# A nanobody against flatworm replication factor A protein 3

The starting nanobody sat against a helical stretch of replication factor A protein 3 from Platyhelminthes, touching it with all three CDR loops and part of its framework. All structures and binding effects described here are model predictions, and experiments might show otherwise.

Target sequence: MDRTIGARFRVTGAMLPNLVGRDVCVVGTVLNVASTGQRVRLRCVDGREIECNLQSQLQTSPENCVAELQGRVRNPQGTELDVTAEPILFSKEASEKFDADLYAQAVQLTAQFDRFYLQPMET

Starting nanobody: QVQLQESGGGLVQAGGSLRLSCAASGSSFIFDVMGWYRQAPGKEREFVAAIDDDGITNYRDSVKGRFTISRDNAKNTVYLQMNSLKPEDTAVYYCAAVRTGEIGISAYWGQGTQVTVSS

Predicted starting complex, target first:
């Protein structure tokens, strides 16, 4: 199973404009949920805010919870993510212990190695 | 629970060498990436070097050829051999370790060790 395509490509919000059309994994704090329940505004670990389009309505209002979202970067500005997997919502306890700055630095550290990146799609 | 402990810092004259060590305790696993950052007074913390669990390394350009990172997975320890030290290498050096998992990513930092290079 390992060594297959589909390893999670963890990124910060600032990385997203370079990744349009790519599948990524973002973590951040849910700021609000649209009235339809299928659009979430997320504050990424580096403070950048993005809009995330979900495939299904969230079961609860997870405002202020940390969420991990896997999806495809929709636009060149890197401000919209089309979520392609079921969101992972942190518990209240896990959200309170989550250190966004530490996570962002972990992502930056792993981003220095090619094996943690998916290969770019050649245009 | 997981703790990183740096050692090996100190005062050294320009051109000298130091070897930093960082041992992890409280962990039953090896880390996917271990590395070093440094922070000089009045400056932001900056990347120095990192090594993944396959032994692939990456370095800040200003230390390439002078610093060598290595790890011993059996001891859960990362090392930084620093040669040809310059006054601009003066900083607190912090060990970092990252574990990726099915549910998330965990990052750990040490408390730092001071390196001072006198001219």
């Amino acid at each position: 199973m390992d060594r297959t395509i589909g390893a999670r490509f963890r990124v910060t919000g600032a990385m997203l404009p370079n990744l349009v059309g790519r599948d990524v994994c973002v973590v951040g704090t849910v700021l609000n949920v649209a009235s339809t329940g299928q659009r979430v505004r997320l504050r990424c670990v580096d403070g950048r805010e993005i809009e995330c389009n979900l495939q299904s309505q969230l079961q609860t209002s997870p405002e202020n919870c940390v969420a991990e979202l896997q999806g495809r970067v929709r636009n060149p500005q890197g401000t919209e993510l089309d979520v392609t997997a079921e969101p992972i919502l942190f518990s209240k306890e896990a959200s309170e212990k989550f250190d966004a700055d530490l996570y962002a630095q972990a992502v930056q550290l792993t981003a220095q190695f090619d094996r943690f990146y998916l290969q770019p799609m050649e245009t | 629970q997981v703790q990183l402990q740096e050692s090996g810092g100190g005062l050294v004259q320009a051109g000298g060498s130091l070897r930093l060590s960082c041992a992890a305790s409280g962990s039953s696993f090896i880390f996917d990436v271990m590395g070093w950052y440094r922070q000089a007074p009045g400056k932001e913390r900056e990347f120095v070097a990192a090594i993944d669990d396959d032994g692939i390394t990456n370095y800040r350009d200003s230390v390439k050829g002078r610093f060598t990172i290595s790890r011993d997975n059996a001891k859960n320890t990362v090392y930084l051999q620093m040669n040809s030290l310059k006054p601009e290498d003066t900083a607190v050096y912090y060990c970092a370790a990252v574990r990726t998992g099915e549910i998330g990513i965990s990052a750990y930092w040490g408390q730092g060790t001071q390196v001072t290079v006198s001219s």

Numbering is sequential along each chain and follows no antibody scheme. The nanobody's Val33, Ala50, Asp52 and Ile56 gathered around target Phe113, while framework Tyr37 and Phe47 lay against target Leu109. CDR3 covered target Leu102, Tyr103, Ala106 and Thr110 and reached Arg8 and Arg10 in a nearby loop. Each mutant was made from, and compared with, the best design so far, called the template.

## A107Y

Ala107 in CDR3 rested against target Leu102. Swapping it for tyrosine left predicted binding about the same, and the template was kept. The ring reached target Ala106 as well as Leu102, but that extra contact brought no evident benefit.

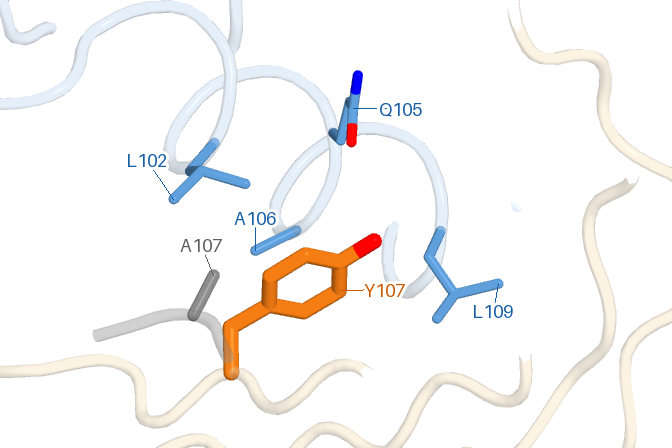
A107Y beside target Leu102, Gln105, Ala106 and Leu109, with the old side chain gray, the new one orange and target residues blue. Dashes in these pictures mark polar contacts in a single prediction; the text follows the consensus of the predictions, so the two can differ.

## E102R

This swap reversed the charge of CDR3 Glu102, which made a backbone hydrogen bond with target Arg8. The mutant ranked level with the template and was set aside. Arg102 only grazed target Ile5, while the binder's Ile105 gained contact with target Val107, so small losses and gains may have cancelled.

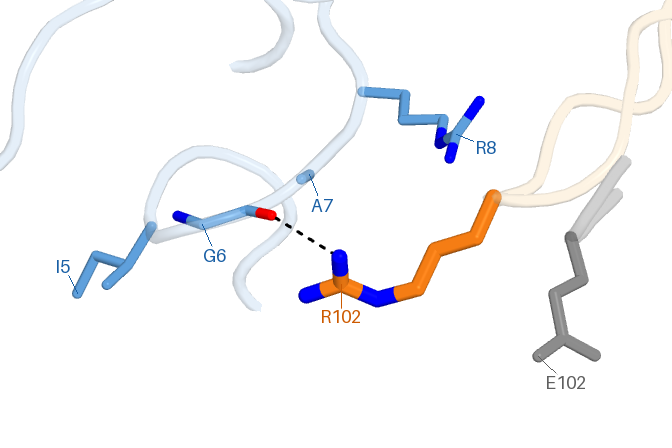
E102R near target Ile5, Gly6, Ala7 and Arg8.

## I56D

Ile56 in CDR2, which lay against target Phe113, became aspartate. The modelled interaction hardly changed, and the swap was not kept. Aspartate still met the ring, suggesting that this contact did not require a hydrophobic side chain.

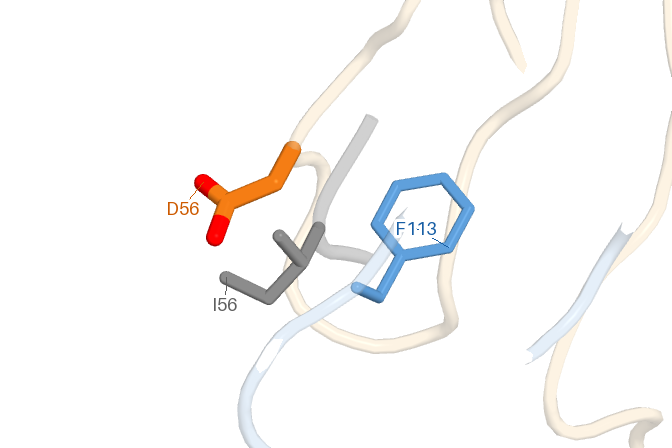
I56D beside target Phe113.

## N58Y

Tyrosine replaced CDR2 Asn58, which leaned on target Gln112 and hydrogen-bonded to its side chain and backbone. Predicted binding was weaker, so asparagine stayed. The mutant could not be placed reliably on the target, leaving its contacts, and the cause of the decline, unknown.

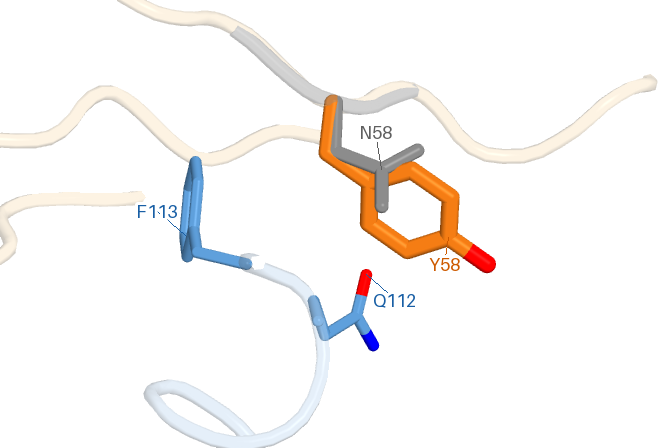
N58Y laid onto the earlier design's pose, with target Gln112 and Phe113.

## I103P and A107L

Two CDR3 swaps came together. Ile103, which only brushed target Arg8, Arg10 and Glu68, became proline, and Ala107, against target Leu102, became leucine. The mutant ranked higher and became the template.

Leu107 spread over target Leu102, Gln105 and Ala106, whereas Pro103 only skimmed Arg10. The binder's Asn58 lost its bond to the backbone of target Gln112, and its Glu102 lost the bond with target Arg8. Leucine may have fitted the helix better than tyrosine's flat ring had, but this mutant could not divide the credit between the swaps.

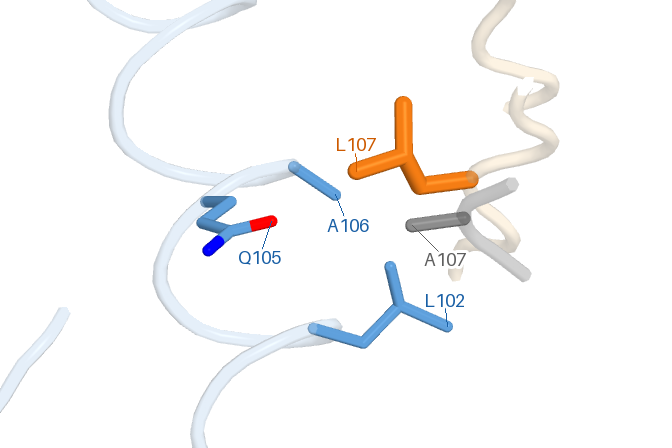
A107L with target Leu102, Gln105 and Ala106.

## T100E

Thr100 in CDR3, in faint contact with target Thr110, was changed to glutamate. The mutant was predicted to bind more tightly, and the swap was carried forward.

Glu100 formed salt bridges with target Arg8 and Arg10. Further along CDR3, Pro103 settled against target Ile88 and Phe90, and Gly104 gained a backbone hydrogen bond with Arg10. A negative charge facing this basic patch probably helped to seat the loop.

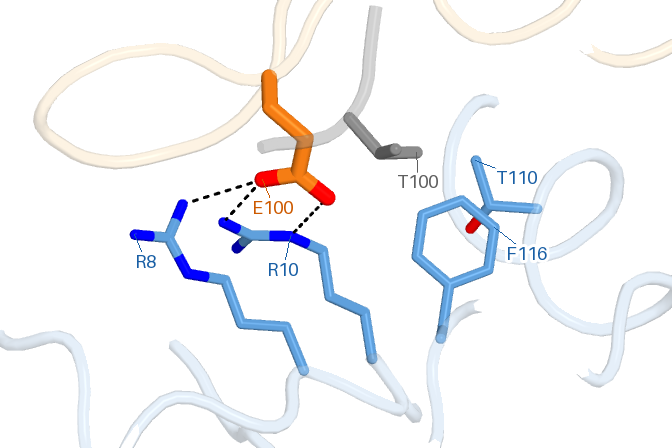
T100E among target Arg8, Arg10, Thr110 and Phe116.

## D54I

Asp54 in CDR2 scarcely reached target Arg115. With isoleucine in its place, the ranking was essentially unchanged and the template stood. Ile54 found no lasting partner, as might be expected at the rim of an interface.

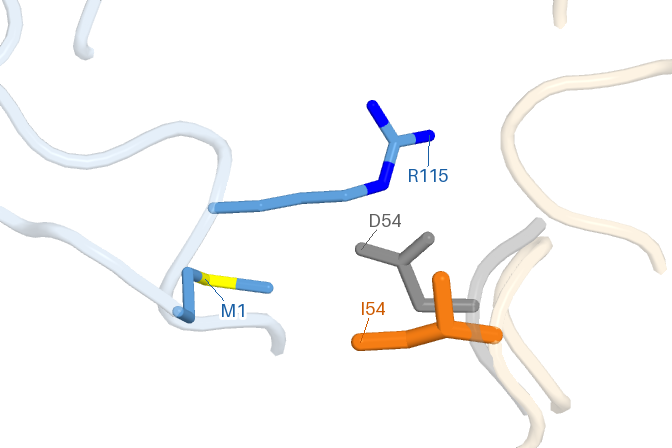
D54I with target Met1 and Arg115.

## A50I

Ala50 in CDR2 presented its methyl group to target Phe113. Exchanging it for isoleucine made the nanobody less likely to bind, by the model, and alanine was retained.

Ile50 touched target Leu109 and Gln112 as well as Phe113. However, the binder's Asn58 traded its bond with the Gln112 side chain for one with the backbone, and CDR3 Val98 left target Ala106. The branched side chain may have crowded a close fit and shifted other contacts.

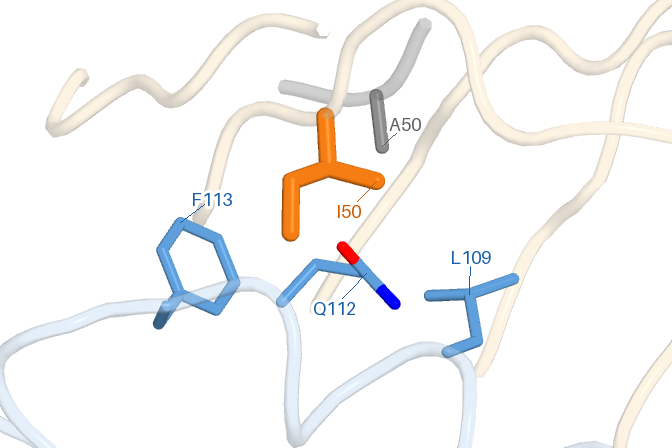
A50I facing target Leu109, Gln112 and Phe113.

## I105L

CDR3 Ile105, lying against target Arg10, Tyr103 and Ala106, was swapped for its isomer leucine. The modelled interaction got stronger, making this mutant the template. Leu105 kept those partners and added target Val107 and Thr110. Moving the branch one carbon outward probably let the same hydrophobic volume follow the helix more closely.

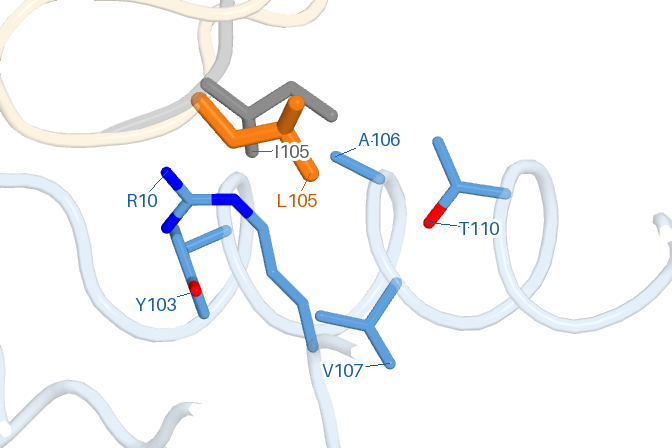
I105L amid target Arg10, Tyr103, Ala106, Val107 and Thr110.

## N58F

The binder's Asn58, still hydrogen-bonded to target Gln112, became phenylalanine. Predicted binding held about steady, and the swap was not adopted. The ring lay against target Gln112 and Phe113, while CDR3 Leu105 lost touch with target Val107. Nonpolar contact seemed roughly to repay the lost hydrogen bond. Tyrosine had been tried on an earlier template, so its poorer result could not be blamed on its hydroxyl alone.

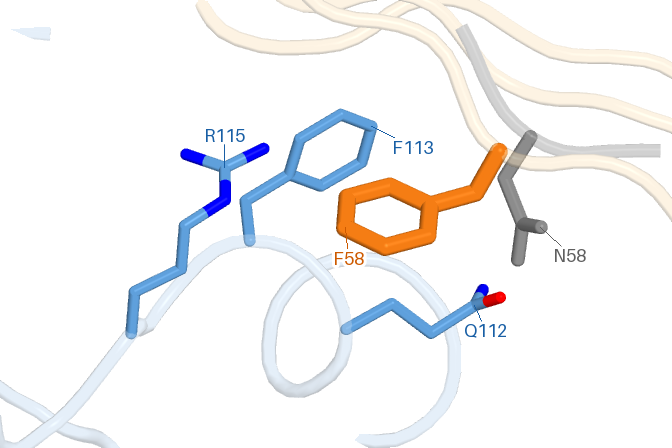
N58F near target Gln112, Phe113 and Arg115.

## L107A

Leu107 in CDR3, which covered target Leu102, Gln105 and Ala106, was returned to alanine. The mutant was predicted to bind far more weakly, and leucine stayed.

Ala107 reached only Leu102. New contacts from the binder's Asn58 to target Gln112, and from its Trp109 to target Gln105, did not compensate. Because Pro103 remained in CDR3, this swap isolated Leu107 and showed its importance in this template, most likely as a cover for the helix surface.

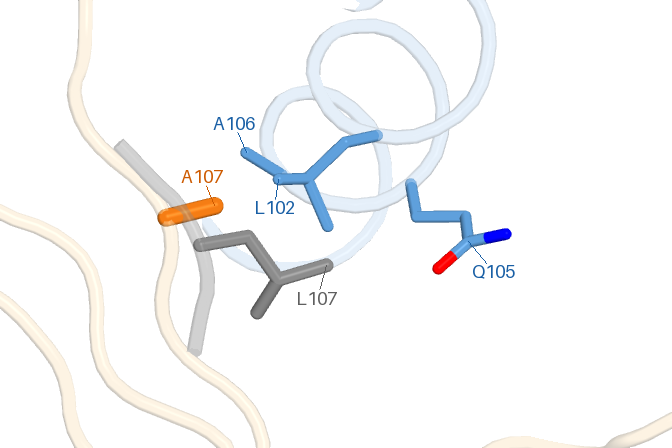
L107A beside target Leu102, Gln105 and Ala106.

## A50F and I56W

In CDR2, Ala50 became phenylalanine and Ile56 became tryptophan; both had touched target Phe113. This mutant ranked far lower and was discarded.

Both rings still met Phe113, and Phe50 also reached target Leu109. In CDR3, however, Val98 came away from target Ala106 and Thr110, and Leu105 from target Val107. The added bulk may have propped the nanobody off the helix. The earlier A50I result cast suspicion on position 50, although the tryptophan's share was unknown.

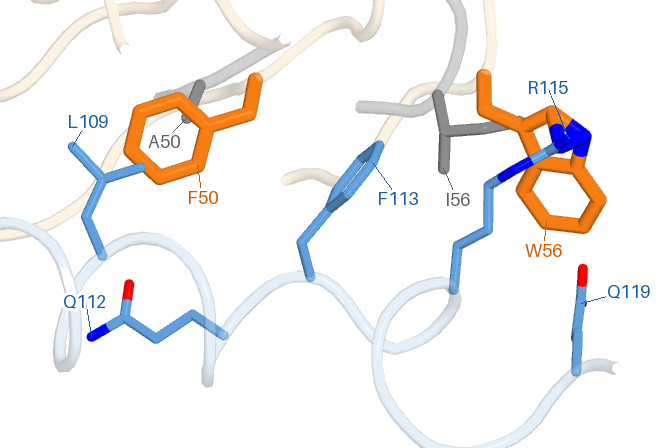
A50F and I56W with target Leu109, Gln112, Phe113, Arg115 and Gln119.

## I56V

The binder's Ile56, against target Phe113, was shortened to valine. By the model, binding was about as likely as before, and isoleucine remained. Valine preserved the contact, as aspartate had, which again suggested a tolerant position.

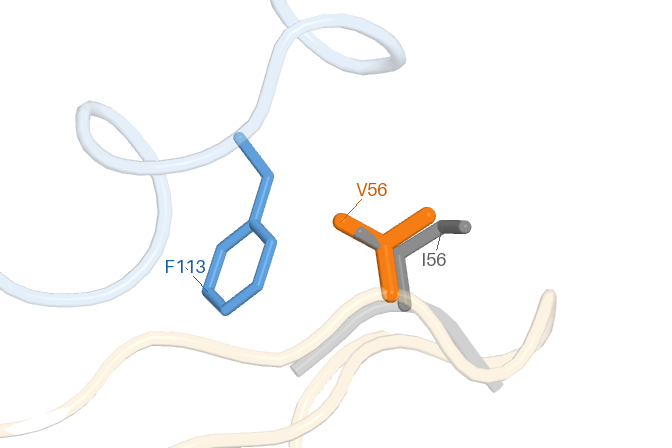
I56V next to target Phe113.

## N58P

Proline took the place of CDR2 Asn58, the hydrogen-bond partner of target Gln112. Predicted binding was stronger, and the mutant became the template.

Pro58 nestled against target Gln112 and Phe113. The binder's Asp52 and Asp54 gained hydrogen bonds to target Tyr117, and its Val33 met target Ile5. CDR3 gave up some packing, with Val98 easing off target Thr110, Glu100 off Arg10 and Leu105 off Val107. Phenylalanine had touched the same residues as proline without benefit, so the gain may have come from proline's compact ring or its restraint of the backbone.

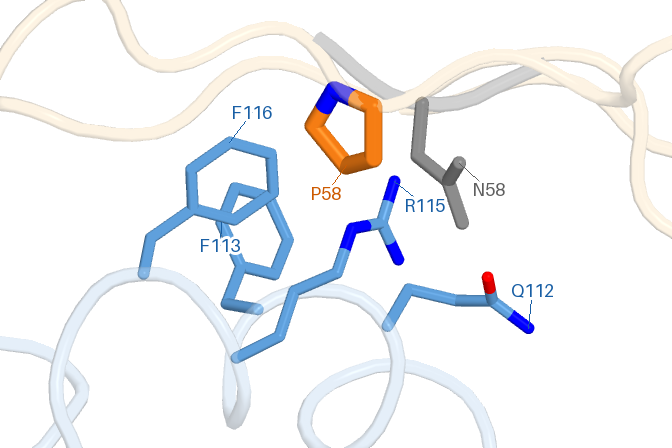
N58P with target Gln112, Phe113, Arg115 and Phe116.

## R99E and G104S

In CDR3, Arg99, close to the like charge of target Arg3, became glutamate. Gly104, which made backbone hydrogen bonds with target Arg10 and Glu68, became serine. The pair ranked about even with the template, and neither swap was kept.

Glu99 had no stable partner, and Ser104 made only glancing contacts with target Arg10, Val27, Glu68, Phe90 and Tyr103. The binder's Pro103 also slipped off Glu68. Relief of repulsion may have offset the lost bonds, but the swaps were not tested separately.

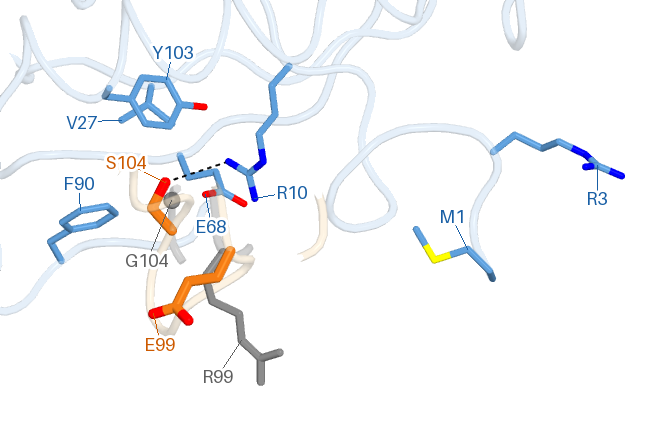
R99E and G104S with target Met1, Arg3, Arg10, Val27, Glu68, Phe90 and Tyr103.

## What the target wants from a binder

The best design carried N58P, T100E, I103P, I105L and A107L. It ranked far higher than the starting nanobody, and its interface was predicted with confidence.

Final nanobody: QVQLQESGGGLVQAGGSLRLSCAASGSSFIFDVMGWYRQAPGKEREFVAAIDDDGITPYRDSVKGRFTISRDNAKNTVYLQMNSLKPEDTAVYYCAAVREGEPGLSLYWGQGTQVTVSS

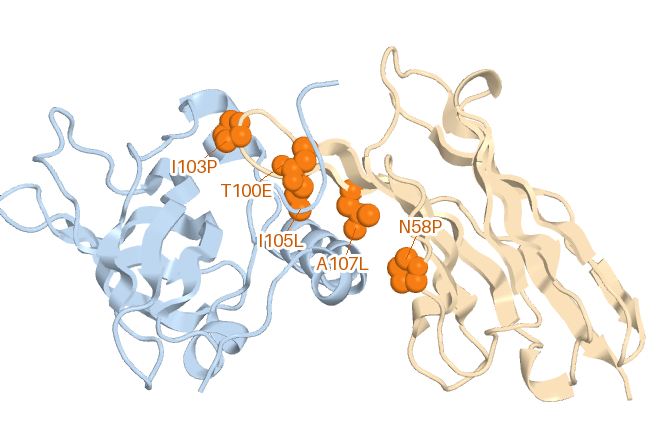
The final complex, with the target pale blue, the nanobody pale orange and side chains that differ from the start as orange spheres.

The predictions favored well-fitted aliphatic side chains along the target helix: leucine at binder position 107 against Leu102, Gln105 and Ala106, and leucine at 105 against Tyr103 and Ala106. Facing the target's basic N-terminal loop, they favored glutamate at 100, which ended in a salt bridge with Arg10. Nearby, the binder's Pro103 met target Ile88 and Phe90 and its Gly104 supplied backbone hydrogen bonds, although neither position was tested alone.

Around target Phe113, the predictions preferred compact binder residues, alanine at 50 and proline at 58. Binder positions 54, 56 and 102 tolerated the single swaps tried, all made before proline arrived at 58. The changes to avoid, by the model, were shrinking 107 to alanine, enlarging 50 alone or together with 56, and, at least in the starting design, placing tyrosine at 58.